The target is a ribulose-5-phosphate 4-epimerase-like epimerase or aldolase from Caldisphaera.

Target sequence: MELNEFYLSQISDVMKLMYNRGIVQIRGGNASIIDRTRNIVYISPTGVPRHKISNNDVSVIDINGKAIVGFPSSEWRMHLSIYKEVKDAIAVVHAHPPYLLALNRSHKKLDLDYLTETSLRISCIDEVPLIKPGTQELADAVANSAKKGCNAIILDNHGVVAYSNETIYHALEIIEAIEDLAIIQLHST

Starting binder sequence: MLDKEEVFEYLGEELLDDLYNLFRNGDIQDPEDAWDEARERGGMEEYDDDESFYAFIELLRERYRRQ

Folding the sequences together gives this model.
Amino acid sequence: MELNEFYLSQISDVMKLMYNRGIVQIRGGNASIIDRTRNIVYISPTGVPRHKISNNDVSVIDINGKAIVGFPSSEWRMHLSIYKEVKDAIAVVHAHPPYLLALNRSHKKLDLDYLTETSLRISCIDEVPLIKPGTQELADAVANSAKKGCNAIILDNHGVVAYSNETIYHALEIIEAIEDLAIIQLHST
Amino acid sequence: MLDKEEVFEYLGEELLDDLYNLFRNGDIQDPEDAWDEARERGGMEEYDDDESFYAFIELLRERYRRQ
Repeated sequence: MELNEFYLSQISDVMKLMYNRGIVQIRGGNASIIDRTRNIVYISPTGVPRHKISNNDVSVIDINGKAIVGFPSSEWRMHLSIYKEVKDAIAVVHAHPPYLLALNRSHKKLDLDYLTETSLRISCIDEVPLIKPGTQELADAVANSAKKGCNAIILDNHGVVAYSNETIYHALEIIEAIEDLAIIQLHST
Repeated sequence: MLDKEEVFEYLGEELLDDLYNLFRNGDIQDPEDAWDEARERGGMEEYDDDESFYAFIELLRERYRRQ
């Protein structure tokens, strides 16, 4: 099977970028790109340190979650549920931004009026309750939020997931903007 | 916690092959469930820490590359 080197590179790059930004722990976070022509998903692996992840570490699953290459992220169900619900989504990114989590635990909501990057096209931000990671229940809750048209979903006491119909980097930029907003809000009040 | 060599000592080649095939055939979809099976069949029930799990996954990756 021939793998798309461009997608492998983008996923490994995003995982390194997230670690360097401090929004994932060394083996945390996940990101994916769908190839709808082959009905496969390129997804970050389980258990590989993000600061030295390589293209060869990237996993591939089919649209039913069967691992074709490597050992996929524990959140593969959440990624697939978004792709099934949002037909034009091409990339999904999930992180654990510490300031967003601090804001979330303070029972404060993000105030999008403070968002300075209007070009990011954040349609809405939804929030789902605390649900056990790696489960179909979490994936279903996230899909319901995506069905509302929200391209960023806060996972209570867990993290955030974003998706994009443009690039994987757009999905990452949404998460970065949310974390920056959380930092601003925590320090402005 | 166990390192990769210790995990292999508990499992041996035959059981490791069996676990890999269960995962690759789609009988087990989650690496964490393969680790649960490994702990039970390999006698490692007390090792429920993340580092032992990651050692197990690396052992599987190494074996996959032995083609």

All structures and binding outcomes here are computed predictions, not laboratory measurements.

The starting binder is the first working design. Is a candidate with R to D at position 24 and L to Y at position 60 predicted to improve on it?

Result: No, it is a large step backward. In helix 2, binder R24 hydrogen-bonds to the backbone of target A67 and G70, while L60 in helix 4 rests against target F71. The candidate cannot be placed reliably on the target, so neither substitution can be singled out.

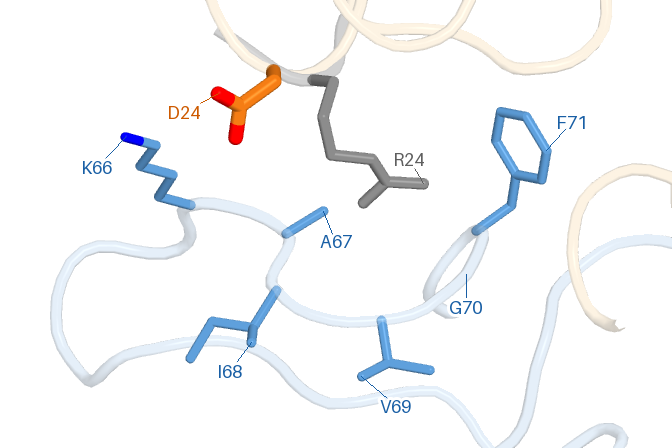
R to D at binder position 24 near target A67, G70 and F71, with the old side chain gray, the new one orange and target residues blue. Only one of the repeated predictions is pictured each time, with dashes for its possible hydrogen bonds; the text goes by what most predictions agree on, which may be fewer bonds.

What do D to E at position 27 and A to L at position 34 do to predicted affinity?

Result: They raise it greatly, and this candidate becomes the working design. Neither the loop position 27 nor position 34 in helix 3 holds a lasting contact with the target, before or after, so contacts do not explain the gain. Leucine might stabilize the binder's own fold.

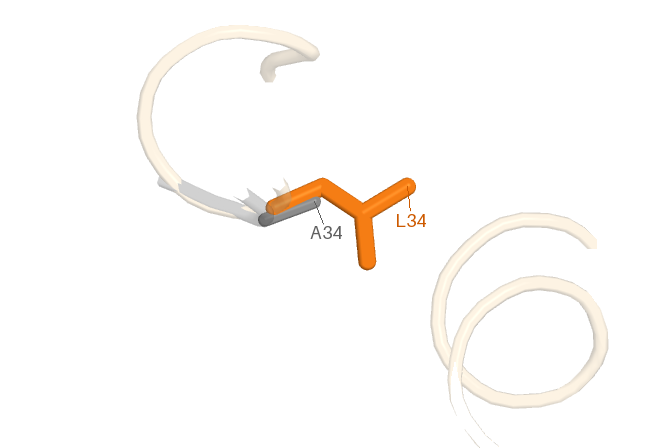
A to L at binder position 34, with no target residue near enough to draw.

Imagine a candidate with Q to D at position 29 and P to V at position 31. How would its predicted affinity compare?

Result: It is lower. Binder Q29, in a loop, hydrogen-bonds to the backbone of target N64 and G65 and lies against W76, whereas the shorter aspartate only grazes W76 and R77. In helix 3, V31 keeps proline's contact with target F71 but loses T46, and binder I57 also leaves F71.

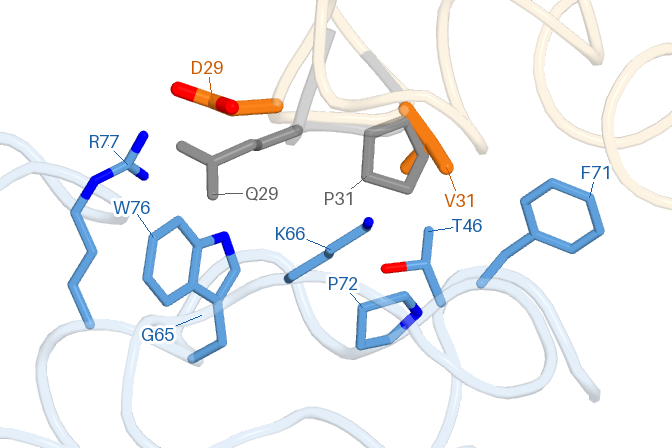
Q to D at binder position 29 and P to V at position 31, near target T46, F71, W76 and R77.

Are Q to I at position 29 and F to Y at position 53 predicted to be an improvement?

Result: Yes, and both enter the working design. Binder I29 trades glutamine's hydrogen bonds for packing against target G65 and K66, while keeping W76. In helix 4, tyrosine's hydroxyl allows a hydrogen bond to target T46, which phenylalanine simply rests against. Binder P31 also gains target P72, and I57 gains T46. Either substitution could be responsible.

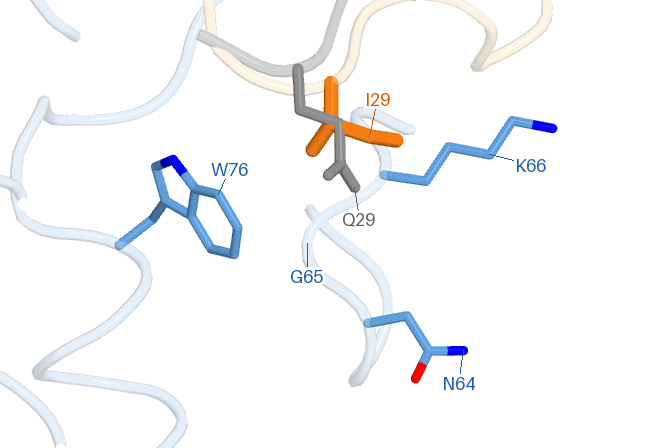
Q to I at binder position 29, near target N64, G65, K66 and W76.

How do L to A at position 60 and R to K at position 61 affect predicted affinity?

Result: They lower it sharply. Both helix 4 positions still touch target F71, though alanine offers much less nonpolar surface. Binder K61 forms a salt bridge with target D57 but loses arginine's hydrogen bond to the T46 backbone, and binder I29 slips off target K66. Keeping the positive charge does not rescue this pair.

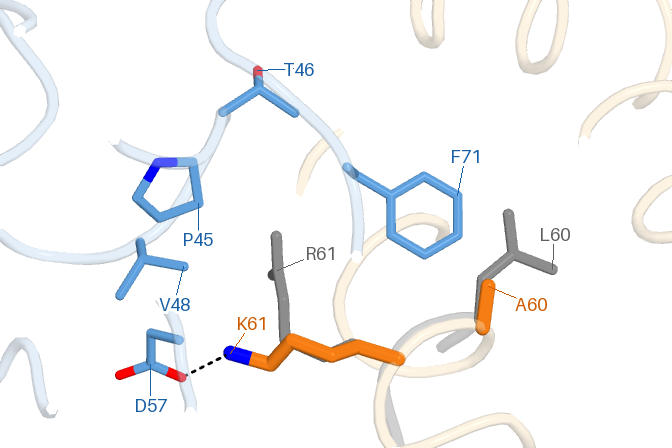
L to A at binder position 60 and R to K at position 61, near target T46, D57 and F71.

Suppose a candidate has Y to L at position 20 and L to V at position 60. Where would its predicted affinity stand?

Result: Below the working design's. Binder L20, in helix 2, and V60 both still meet target F71, but these smaller side chains may cover its ring less well. Binder R24 loses hydrogen bonds to the backbone of target A67 and I68, and I29 loses K66, although R61 picks up V48 and a salt bridge with D57.

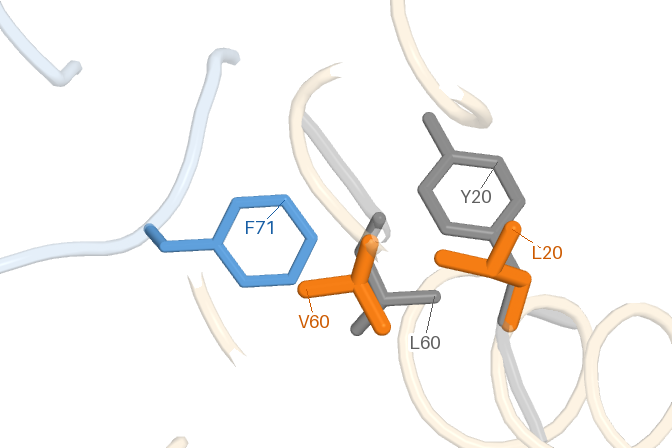
Y to L at binder position 20 and L to V at position 60, beside target F71.

Is a candidate with P to L at position 31 and Y to W at position 54 predicted to bind better?

Result: No, it does far worse. Binder position 31 exchanges target T46 and P72 for F71. In helix 4, binder Y54 lies against target R27 and G47, while tryptophan keeps G47 but moves from R27 to T46. Binder Y53 loses its hydrogen bond to T46 and I57 loses F71, suggesting that the added bulk unsettles neighboring contacts.

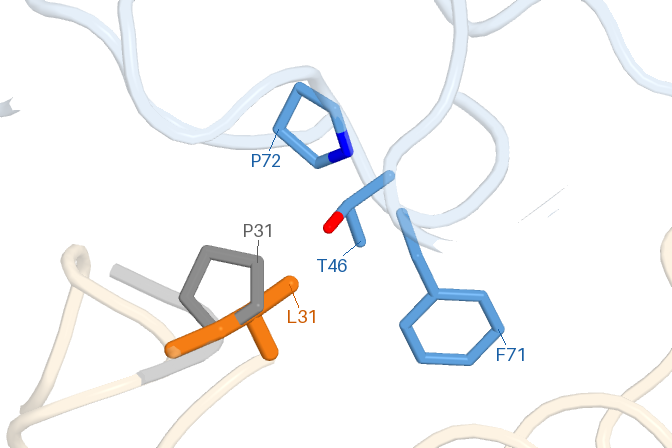
P to L at binder position 31, near target T46, F71 and P72.

What happens to predicted affinity with E to T at position 32 and R to M at position 61?

Result: It falls steeply. Binder E32, in helix 3, only brushes target S74, and threonine makes no lasting contact. Binder M61 nestles against target V48, D57 and F71 but cannot reproduce arginine's hydrogen bond to the T46 backbone. That loss is a plausible cause, though not isolated. Binder I57 also loses F71, and new links from binder R66 to target E5 and N56 do not compensate.

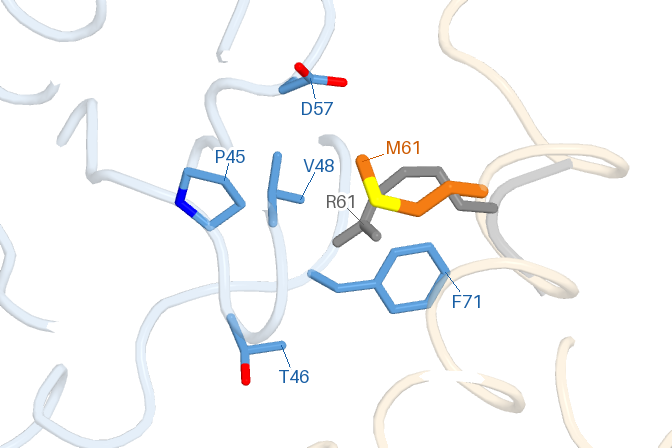
R to M at binder position 61, near target T46, V48, D57 and F71.

Picture a candidate with L to V at position 60 and R to K at position 61. How would it compare in predicted affinity?

Result: It is much weaker, with no dependable binding arrangement to inspect. These conservative substitutions alter two binder residues that touch target F71, one of which also bonds to the T46 backbone. The outcome suggests that shape matters here beyond hydrophobicity and charge.

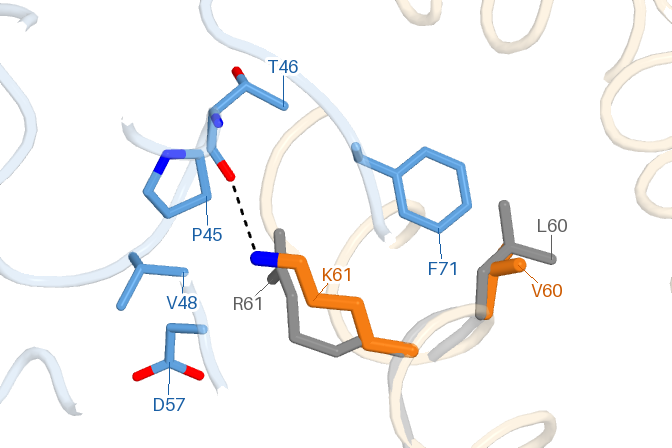
L to V at binder position 60 and R to K at position 61, near target T46, D57 and F71.

Would N to E at position 25 and Y to E at position 54 be predicted to improve the working design?

Result: No, they set it far back. Binder position 25, in helix 2, only skims target K66 either way. Binder E54 makes a salt bridge with target R27 but gives up G47, while I29 loses K66 and I57 loses T46. Tyrosine, which spans R27 and G47, may fit better than either glutamate or tryptophan, though neither is tested alone.

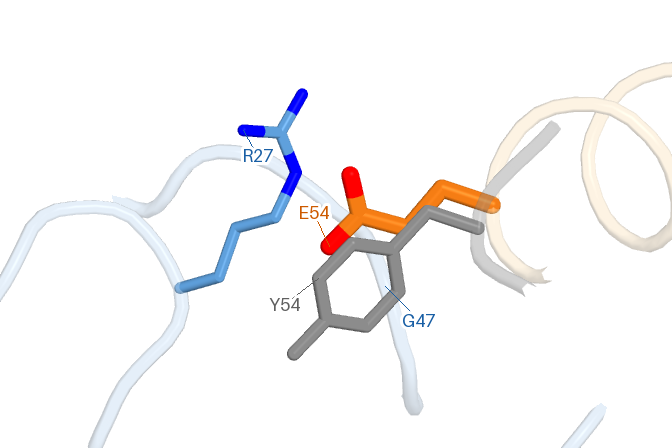
Y to E at binder position 54, near target R27 and G47.

What does Y to H at position 20 do to predicted affinity?

Result: It lowers it greatly. Binder Y20 sits against target F71, and with histidine the complex can no longer be modelled with confidence. Since this is the only substitution, position 20 clearly matters to the prediction. A smaller, more polar ring is probably a poorer partner for phenylalanine.

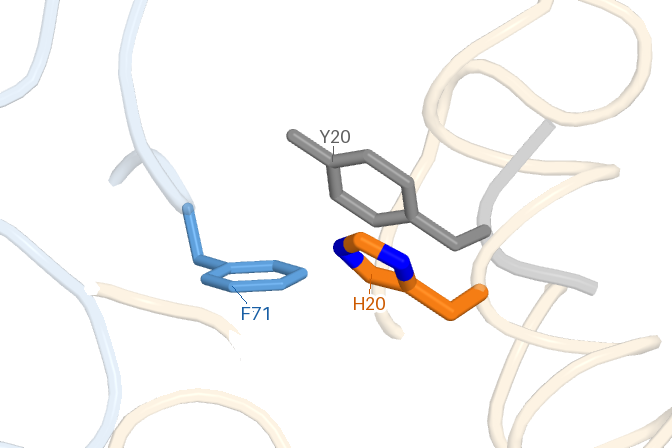
Y to H at binder position 20, beside target F71.

Imagine a candidate that differs only by F to Q at position 23. How would its predicted affinity compare?

Result: It is far lower. Binder F23, in helix 2, touches target A67 and F71, whereas glutamine retains only F71. Binder I29 also loses target K66, and D30 loses its hydrogen bond to W76. A polar amide seems ill suited to this nonpolar patch, and the phenyl ring may help position the following loop.

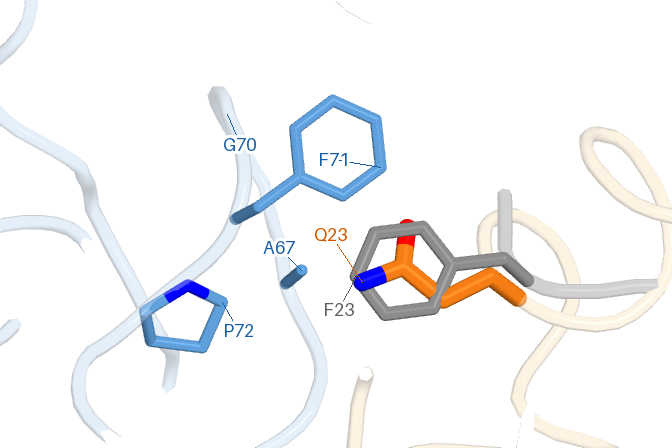
F to Q at binder position 23, near target A67, G70, F71 and P72.

Do Y to R at position 20 and R to L at position 61 make a predicted improvement?

Result: No, they are a step backward. Binder R20 leaves target F71, and L61 keeps F71 but lacks the hydrogen bond to the T46 backbone. Binder R24, I29 and I57 lose target A67, G65 and F71 respectively, while F23 gains P72 and R65 gains N56. Every replacement tried at 20 or 61 belongs to a weaker candidate, consistent with a preference for the original residues.

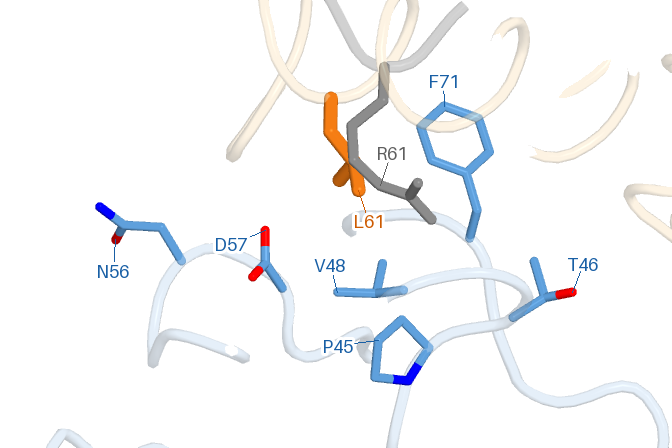
R to L at binder position 61, near target T46, V48, D57 and F71.

How does Y to E at position 64 change predicted affinity?

Result: It raises it, and the substitution joins the working design. Binder Y64, in helix 4, has no persistent target contact, but glutamate hydrogen-bonds to the backbone of target G70. Binder R24 also gains contact with target V69, and R65 forms a salt bridge with D57. The carboxylate probably helps by giving an exposed backbone NH a partner.

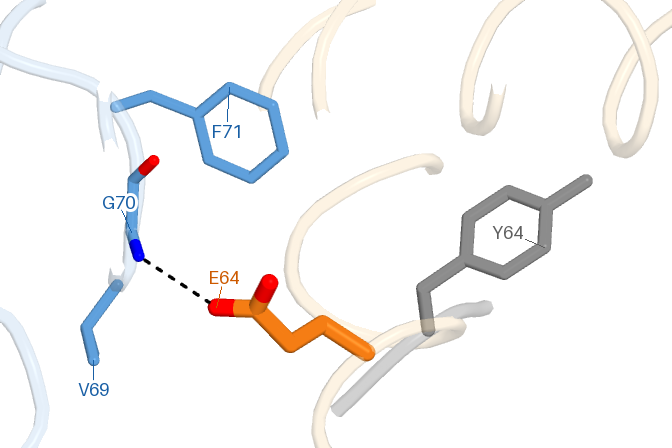
Y to E at binder position 64, near target V69, G70 and F71.

Consider a candidate with only P to F at position 31. Where would its predicted affinity stand?

Result: Far below the working design's. Binder P31 rests against target P72, while phenylalanine contacts F71 instead. Binder F23 picks up P72, but I29 loses G65 and K66, and Y53 loses its hydrogen bond to T46. Another aromatic ring beside F71 apparently cannot make up for the disturbance nearby.

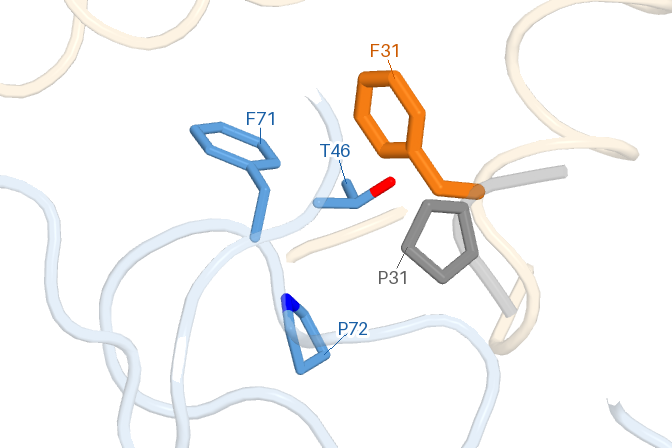
P to F at binder position 31, near target T46, F71 and P72.

Is P to E at position 31 predicted to be an improvement?

Result: No, it is a setback. Binder E31 touches both target F71 and P72, yet I29 loses G65 and K66, and R24 loses its hydrogen bond to the I68 backbone. Candidates with valine, leucine, phenylalanine or glutamate here all fare worse, which suggests that proline's compact, rigid ring sets the geometry where the loop enters helix 3.

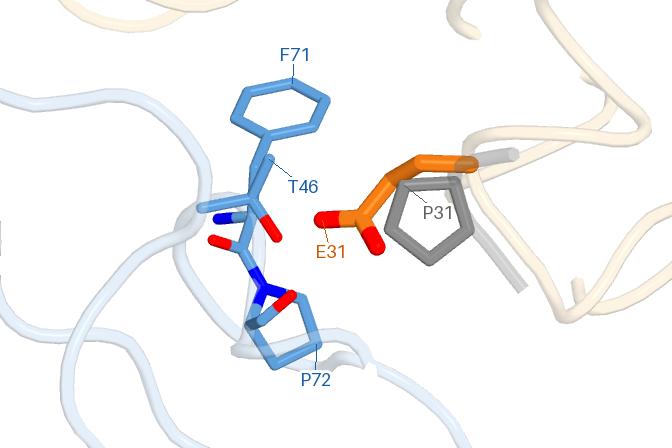
P to E at binder position 31, near target T46, F71 and P72.

What do I to Q at position 29 and Y to F at position 53 do to predicted affinity?

Result: Nothing meaningful, and the working design stays as it is. Binder Q29 hydrogen-bonds to the backbone of target N64 and keeps W76, replacing isoleucine's packing against G65 and K66. Binder F53 makes only glancing contact with target T46. This undoes the earlier favorable pair at no clear cost, so its benefit is uncertain with E64 present.

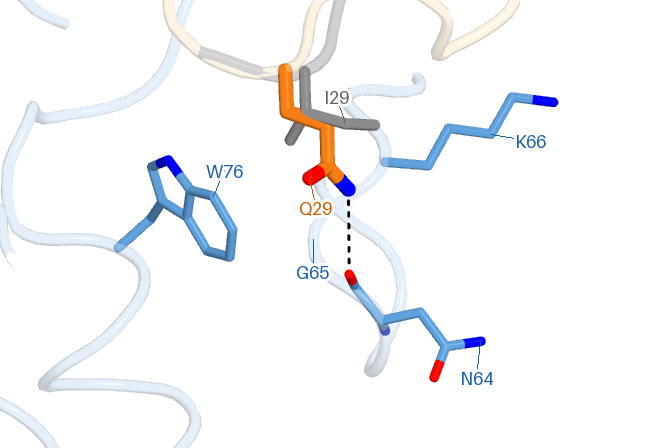
I to Q at binder position 29, near target N64, G65, K66 and W76.

The best design overall, predicted to bind far better than the start, carries D to E at position 27, Q to I at position 29, A to L at position 34, F to Y at position 53 and Y to E at position 64.

Final binder sequence: MLDKEEVFEYLGEELLDDLYNLFRNGEIIDPEDLWDEARERGGMEEYDDDESYYAFIELLRERERRQ

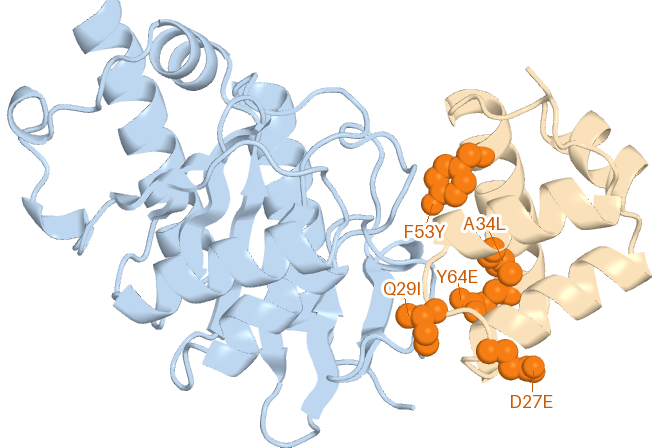
The final complex, with the target pale blue, the binder pale orange and side chains that differ from the start as orange spheres.

The predictions favor a binder that surrounds target F71 with aromatic Y20 and F23, aliphatic I57 and L60, and the long side chain of R61. They also favor hydrogen bonds to the target's loop backbones: from binder R24 to A67, I68 and G70, from R61 to T46, and between E64 and G70. Around this center, binder P31 meets target P72, Y54 covers R27 and G47, D30 engages W76 and R77, and R65 engages N56 and D57. Positions 29 and 53 accept either isoleucine with tyrosine or glutamine with phenylalanine, and E27 with L34 is favored despite making no lasting target contact.

The clearest things to avoid, in these predictions, are histidine at 20, glutamine at 23 and replacing P31. Evidence from paired substitutions also argues against resizing L60, replacing R24, Y54 or R61, and putting aspartate at 29.